The target was rat beta-microseminoprotein, a small, disulfide-rich secreted protein. The site on it spanned several beta strands, nearby loop residues and both ends of the chain.

Target sequence: ACSIQRLKRLPNEKSDECTDVDGGKHVLNTYWQKNCEWCFCEKTAITCCTKTLIPVSYDKKRCQRQFHSENCTYSVVERTNPGKTCPVNGWTI

Starting minibinder, 65 residues: SKEMKRAYAEYEREIKEMMKLLKRRIKKLKKNPSPENREELKELKEAYRELKEFLKIVRKLKKAA

Structure prediction before any mutation:
Amino acid sequence: ACSIQRLKRLPNEKSDECTDVDGGKHVLNTYWQKNCEWCFCEKTAITCCTKTLIPVSYDKKRCQRQFHSENCTYSVVERTNPGKTCPVNGWTI
Amino acid sequence: SKEMKRAYAEYEREIKEMMKLLKRRIKKLKKNPSPENREELKELKEAYRELKEFLKIVRKLKKAA
């Protein structure tokens, strides 16, 4: 899913940059990636879209999901044998 | 389900909008080459490619839902 952070600017604040929630500064009409999201600085808002699909339909008794921050993905594996993957029948965004 | 199909369709639209923003920036940088702009252009092209591949995945999930 994509989220919008509406920008509120003080009268003497620079209008050619965005400040994200962590205090990071970004130039207008530029792109960055952070926290497994694609982000873009617009005049009135920062728009960020997640690159991670979340598995929600699988055998929750036998299997568990694992997050892999290196490539922003989940895998679903057997609890007692994590080297073995489980079928996933549904994902959310 | 119907709710999941609708959610995937909305995300498809949102990803397409992000791709439009990147494409506009890419076009602008191509018109004004410089070492700094060439480096940013490389990063933007890779991001656009990633979004395009992700869009294919979302479309597949939408059809399967």
């Amino acid at each position: 899913a994509c989220s919008i952070q509406r920008l509120k600017r003080l009268p003497n604040e620079k209008s050619d940059e965005c400040t994200d929630v962590d205090g990071g500064k970004h130039v207008l009409n530029t792109y960055w990636q952070k926290n497994c999201e694609w982000c873009f600085c617009e005049k009135t808002a920062i728009t960020c879209c997640t690159k991670t699909l979340i598995p929600v339909s699988y055998d929750k008794k036998r299997c568990q999901r694992q997050f892999h921050s290196e490539n922003c993905t989940y895998s679903v594996v057997e609890r007692t044998n994590p080297g073995k993957t489980c079928p996933v029948n549904g994902w959310t965004i | 389900s119907k709710e999941m199909k609708r959610a995937y369709a909305e995300y498809e639209r949102e990803i397409k909008e992000m791709m439009k923003l990147l494409k506009r920036r890419i076009k602008k940088l191509k018109k004004n080459p410089s070492p700094e702009n060439r480096e940013e252009l490389k990063e933007l092209k890779e991001a656009y490619r990633e979004l395009k591949e992700f869009l294919k995945i979302v479309r597949k999930l939408k059809k399967a839902a």

The binder laid two helices across a surface that included the target's aromatic Tyr31, Trp38, Phe40 and Trp91 and its charged Glu42 and Lys51. Each candidate added mutations to the baseline, the best binder so far, and was compared with it. All structures and binding outcomes here were predicted by computer, not measured.

## Candidate 1: Leu21→His + Glu50→Asp

Binder Leu21 lay against target Phe40 and Glu42, while binder Glu50 hydrogen-bonded to target Gln33 and Trp38 and formed a salt bridge with Lys51. With both mutations, the complex was predicted to be far less stable. No reliable binding pose emerged. The shorter aspartate may have fallen short of its partners, but the pair could not show which mutation was responsible.

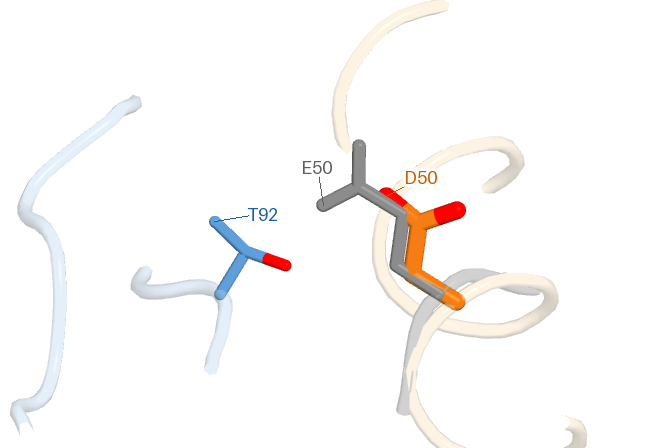
Glu50→Asp near target Thr92, with the old binder laid onto the new pose; the old side chain is gray, the new one orange and the target blue. Dashes in these pictures mark polar contacts in a single prediction; the discussion ignores those that don't recur across predictions.

## Candidate 2: Glu14→Tyr

Binder Glu14 touched target Cys2 and hydrogen-bonded to its backbone. The prediction made tyrosine a heavy loser for binding. The binder could not be placed with confidence, perhaps because a bulky ring could not reproduce the carboxylate's hydrogen bond.

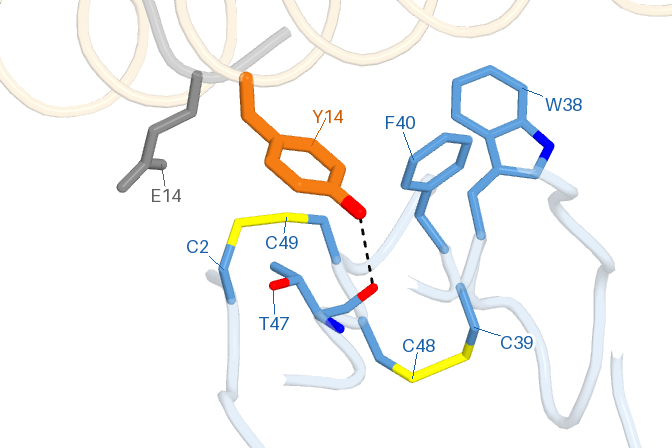
Glu14→Tyr with target Cys2, Trp38, Phe40 and Cys49.

## Candidate 3: Glu14→Thr

The same glutamate, bonded to target Cys2, was next replaced by a small polar residue. This binder fell far short of the baseline in the modelling. Its pose was again uncertain. With both a large and a small replacement failing, glutamate's reach and charge probably mattered.

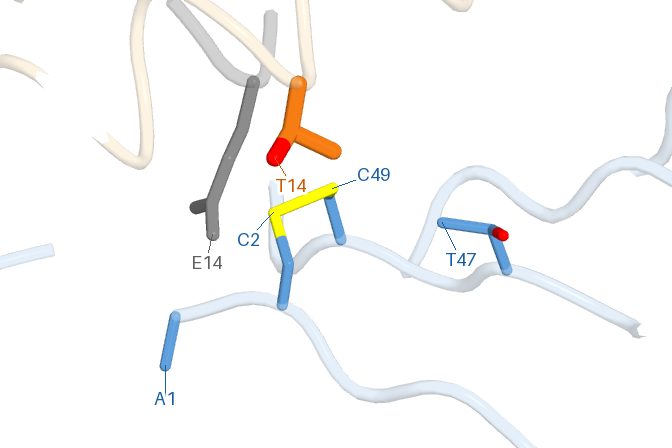
Glu14→Thr with target Ala1, Cys2, Thr47 and Cys49.

## Candidate 4: Tyr11→His

Binder Tyr11 nestled among target Ala1, Cys2, Thr50 and Ile93, hydrogen-bonding to the Thr50 backbone. The computed verdict on histidine was neutral, and tyrosine stayed. The smaller ring still touched target Ala1 and Ile93 and bonded to the Ala1 backbone instead, which may have offset the lost contacts.

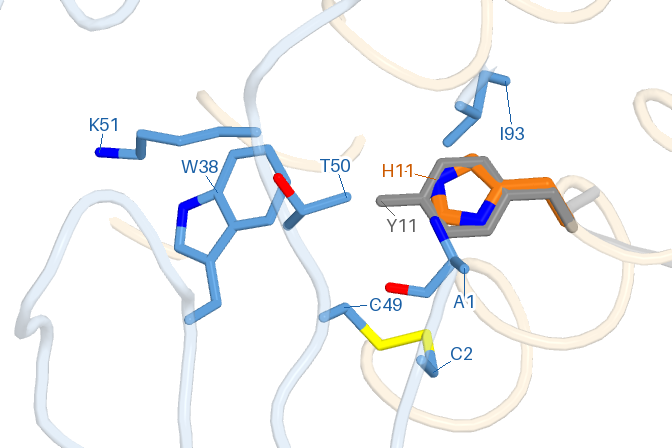
Tyr11→His with target Ala1, Cys2, Thr50 and Ile93.

## Candidate 5: Ile15→Leu + Val58→Ile

Binder Ile15, in the first helix, rested on target Trp38 and Cys49; Val58, in the second, had no lasting contact. Together the mutations improved predicted binding greatly, and both entered the baseline. Leu15 met target Trp38, while Ile58 grazed target Leu53 and Ile93. A better hydrophobic fit was plausible, but these contacts hardly explained so large a gain, and neither mutation could be credited alone.

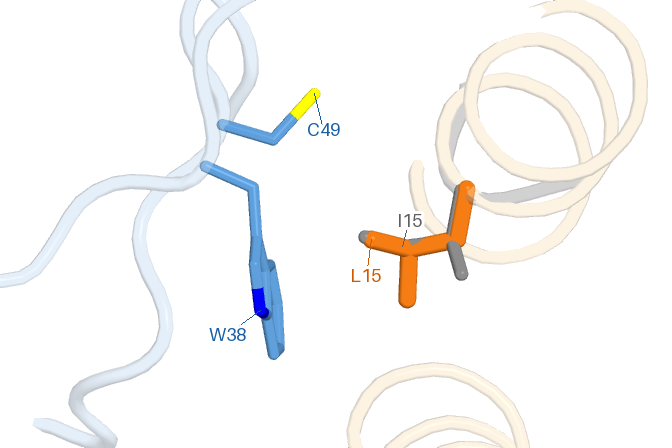
Ile15→Leu with target Trp38 and Cys49.

## Candidate 6: Leu51→Ile + Leu61→Tyr

Binder Leu51 leaned on target Trp38, and binder Leu61 on target Leu53 and Trp91. According to the prediction, the variant bound much like the baseline, so it was set aside. Both new residues kept the same partners, suggesting some tolerance of side-chain shape along the second helix.

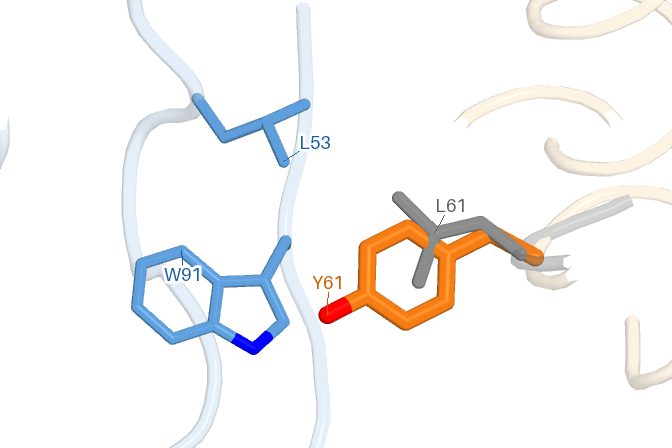
Leu61→Tyr with target Leu53 and Trp91.

## Candidate 7: Met18→Phe

Binder Met18 sat over the target's strands, touching Trp38, Cys39, Phe40, Thr47 and Cys49. With phenylalanine, the complex was expected to be slightly more stable, and the mutation was kept. The ring touched the same residues, and its rigid, flat face may have suited this partly aromatic patch a little better than flexible methionine.

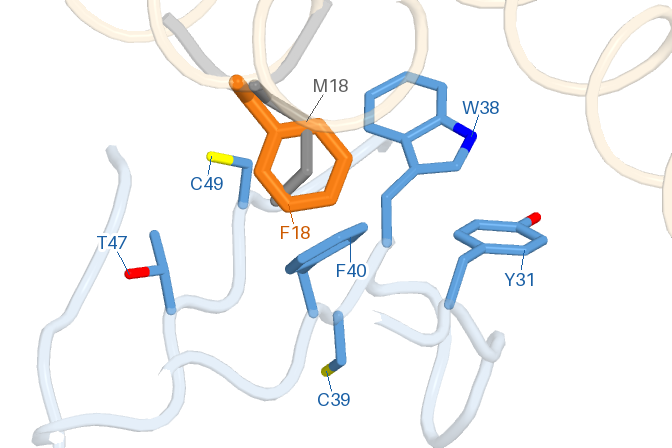
Met18→Phe with target Trp38, Cys39, Phe40, Thr47 and Cys49.

## Candidate 8: Glu40→Phe

Binder Glu40, in the second helix, only brushed target Thr30. Phenylalanine came out a loser for predicted binding. It found no steady partner, so the mutation probably traded a well-solvated charge for exposed hydrophobic surface with nothing in return.

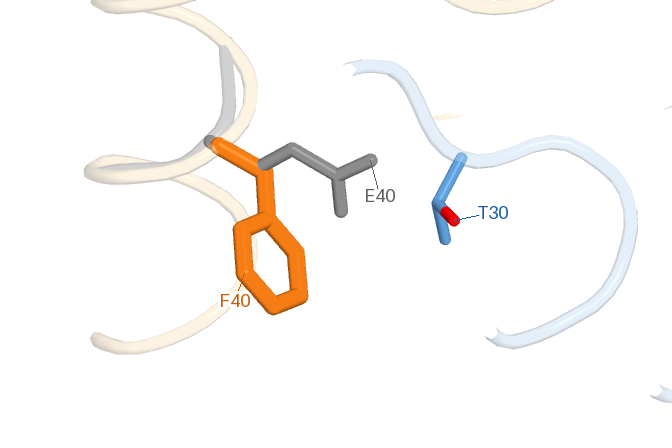
Glu40→Phe with target Thr30.

## Candidate 9: Phe54→Leu

Binder Phe54 spanned target Trp38, Lys51 and Leu53. The binder bearing leucine underperformed the baseline in the prediction. Leucine no longer reached target Lys51, and binder Glu50 lost its hydrogen bond to target Gln33. The broader ring likely filled this space better.

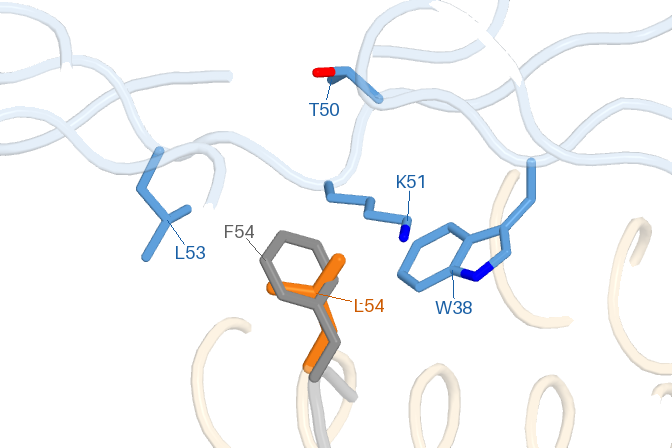
Phe54→Leu with target Trp38, Thr50, Lys51 and Leu53.

## Candidate 10: Leu51→Met

Binder Leu51, which pressed against target Trp38, was now mutated alone. The computed verdict was a gain, and Met51 joined the baseline. It still touched Trp38, while binder Met4, Leu15 and Phe54 picked up target Trp91, Trp38 and Ile93, respectively. Unbranched methionine may have let the helices settle more snugly than leucine or isoleucine did, outweighing the hydrogen bonds lost by binder Arg25 and Glu50.

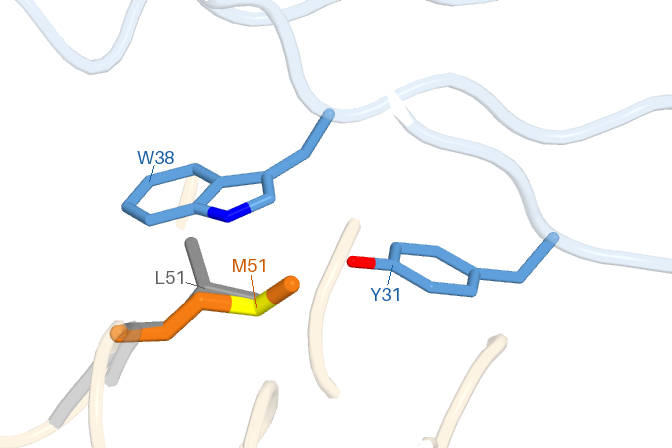
Leu51→Met with target Tyr31 and Trp38.

## Candidate 11: Tyr11→Lys

Binder Tyr11 bridged the target's chain ends at Ala1, Cys2 and Ile93 and still bonded to its Thr50 backbone. Lysine reduced predicted binding. It contacted only target Ile93, with a hydrogen bond to the backbone, so a slender chain seemed a poor substitute for the ring's breadth.

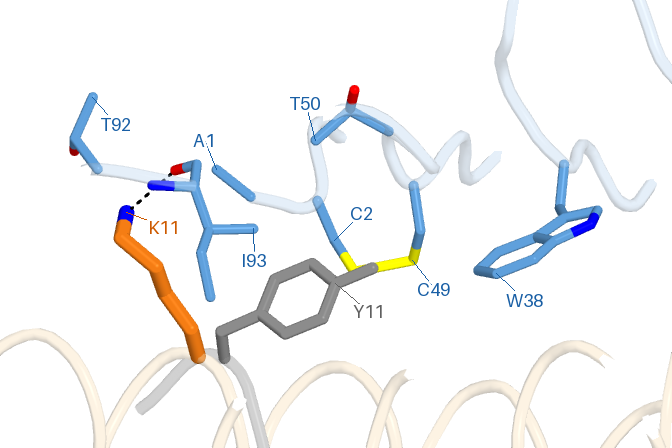
Tyr11→Lys with target Ala1, Cys2, Thr50 and Ile93.

## Candidate 12: Glu43→Ala + Leu44→Ala

Binder Glu43 and Leu44 both lay against target Tyr31. As modelled, the double variant bound about as well as the baseline, and it was not adopted. The alanines scarcely reached Tyr31, suggesting that the longer side chains had contributed little. A visible contact need not be an important one.

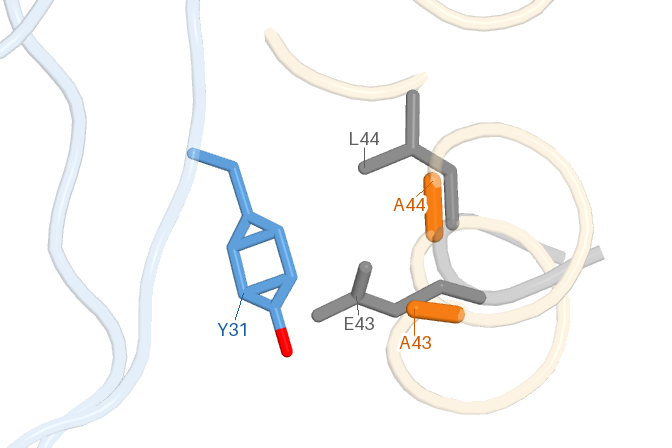
Glu43→Ala + Leu44→Ala with target Tyr31.

## Candidate 13: Tyr11→Lys + Leu21→His

Binder Tyr11 held the target's chain ends, and binder Leu21 covered target Phe40 and Glu42. With both replaced, the complex was predicted to be much less stable. Lys11 touched target Ala1 and Ile93 without a hydrogen bond, while His21 kept leucine's partners and bonded to target Glu42. The loss exceeded that of lysine alone, for reasons the contacts left unclear.

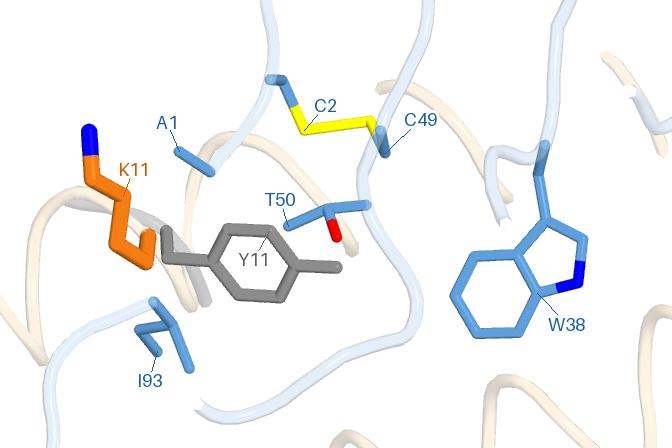
Tyr11→Lys in the double variant, with target Ala1, Cys2, Thr50 and Ile93.

## Candidate 14: Leu21→His

This candidate isolated the mutation of binder Leu21, beside target Phe40 and Glu42. It rated as neutral for predicted binding, and leucine stayed. Histidine retained both contacts and hydrogen-bonded to Glu42, perhaps repaying the cost of its polarity. The earlier losses involving His21 therefore probably came from the accompanying mutations or from the combinations.

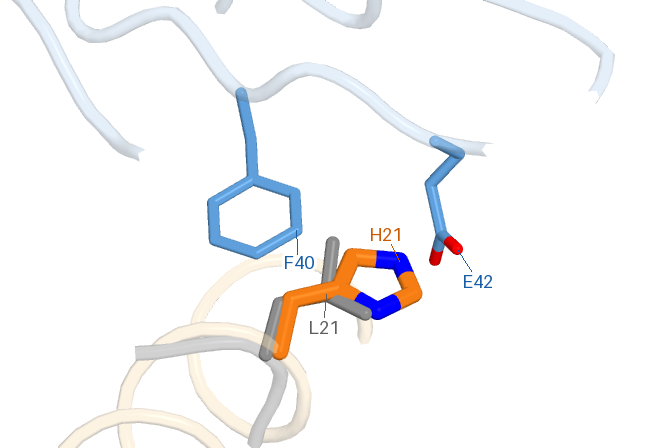
Leu21→His with target Phe40 and Glu42.

## Candidate 15: Glu14→Tyr + Leu22→Gly

Binder Glu14 bonded to the target's Cys2 backbone, and binder Leu22 rested on target Tyr31 and Phe40. The variant trailed the baseline by a wide margin in the prediction. It took a different pose, with Tyr14 on target Leu53 and Gly22 just reaching target Asn89. Tyrosine had already fared badly alone, and glycine may have added harm by removing a side chain and loosening the helix.

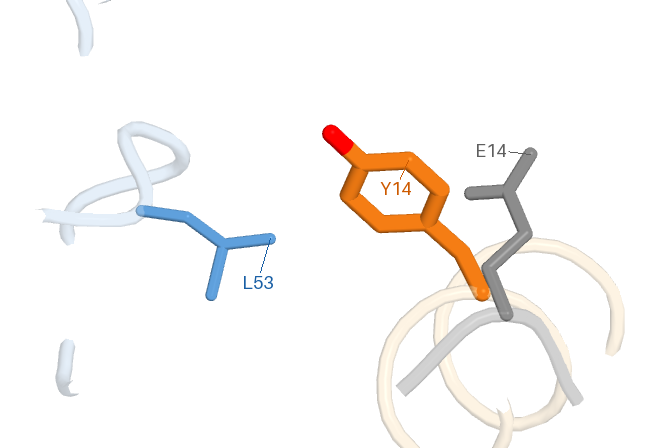
Glu14→Tyr with target Leu53, the old binder laid onto the new pose.

## Candidate 16: Ile57→Val

Binder Ile57 made only glancing contact with target Leu53. The computed verdict was neutral, leaving the baseline unchanged. Valine skimmed the same residue, so the carbon it lacked had probably done little at the interface.

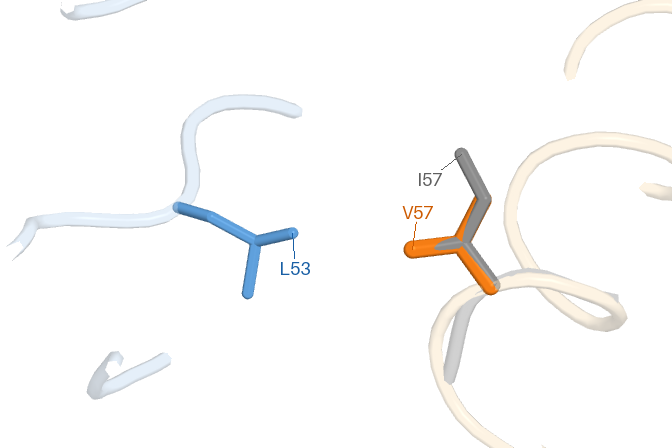
Ile57→Val with target Leu53.

## Candidate 17: Leu21→Lys

A positive charge replaced binder Leu21 against target Phe40 and Glu42. This did essentially nothing to predicted binding and was not carried forward. Lysine kept both contacts and formed a salt bridge with Glu42, whose benefit may have been cancelled by the cost of taking charges out of water.

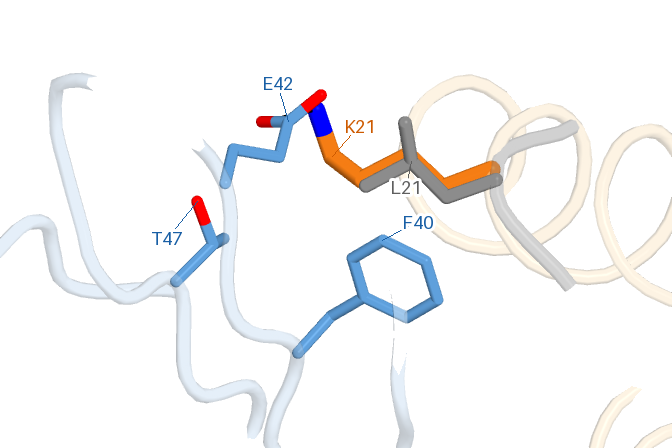
Leu21→Lys with target Phe40, Glu42 and Thr47.

## Candidate 18: Leu21→Glu

A negative charge then replaced the same leucine beside target Phe40 and Glu42. According to the prediction, this variant bound far worse than the baseline. No dependable pose was found. Repulsion from Glu42 was a likely cause, since leucine, histidine and lysine had all been accommodated.

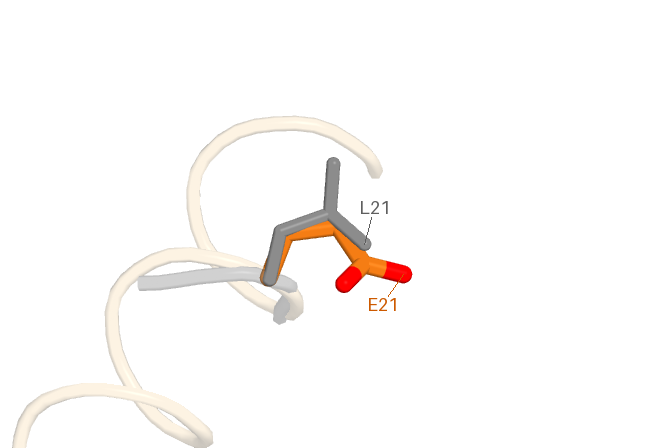
Leu21→Glu, with the old binder laid onto the new pose and no target residue close enough to draw.

## Candidate 19: Tyr11→His

Histidine was tried again on the updated baseline, where binder Tyr11 touched target Ala1, Cys2 and Ile93 and bonded to the Thr50 backbone. With this mutation, the complex was predicted to be less stable. Histidine bonded to the target's Ala1 and Thr50 backbones but missed Cys2. It had also missed Cys2 when it was neutral in the starting binder, so that contact did not explain the difference; its effect apparently depended on the rest of the design.

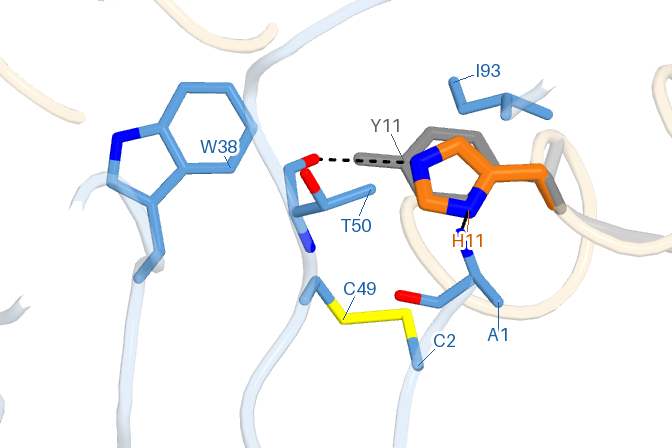
Tyr11→His with target Ala1, Cys2, Thr50 and Ile93.

## The final design

The best design was candidate 10, carrying Ile15→Leu + Met18→Phe + Leu51→Met + Val58→Ile. It was predicted to bind far better than the start, with a confidently modelled interface.

Final sequence: SKEMKRAYAEYERELKEFMKLLKRRIKKLKKNPSPENREELKELKEAYREMKEFLKIIRKLKKAA

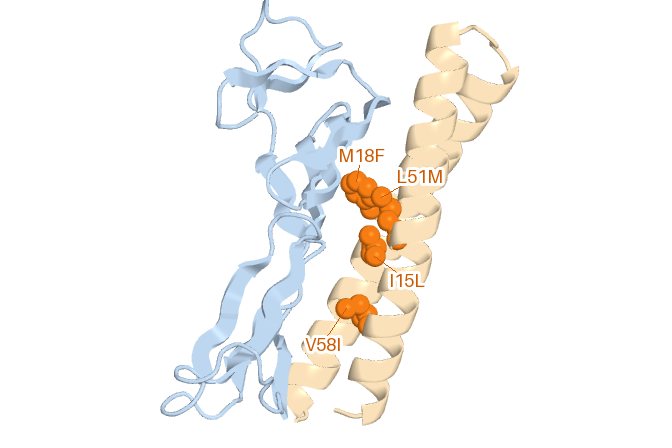
The final complex, with the target pale blue, the binder pale orange and the side chains that differ from the start as orange spheres.

The predictions favored a hydrophobic binder face over target Trp38 and its neighbours. Phenylalanine was slightly better than methionine at binder position 18 and plainly better than leucine at 54, while methionine beat leucine at 51. Binder Leu15 and Ile58 brought the largest gain, though only tested as a pair.

At the target's chain ends, the predictions favored binder Glu14 for reaching the backbone of target Cys2, and binder Tyr11 for combining a broad ring with a hydrogen bond. Binder Glu50, paired with target Lys51, also seemed worth keeping, although it was never mutated alone. Binder positions 43, 44 and 57 tolerated smaller residues, and position 21 accepted leucine, histidine or lysine.

The modelled losses argued against replacing binder Glu14, giving up the rings of Tyr11 or Phe54, adding a partnerless aromatic at position 40, or placing a negative charge at position 21 beside target Glu42.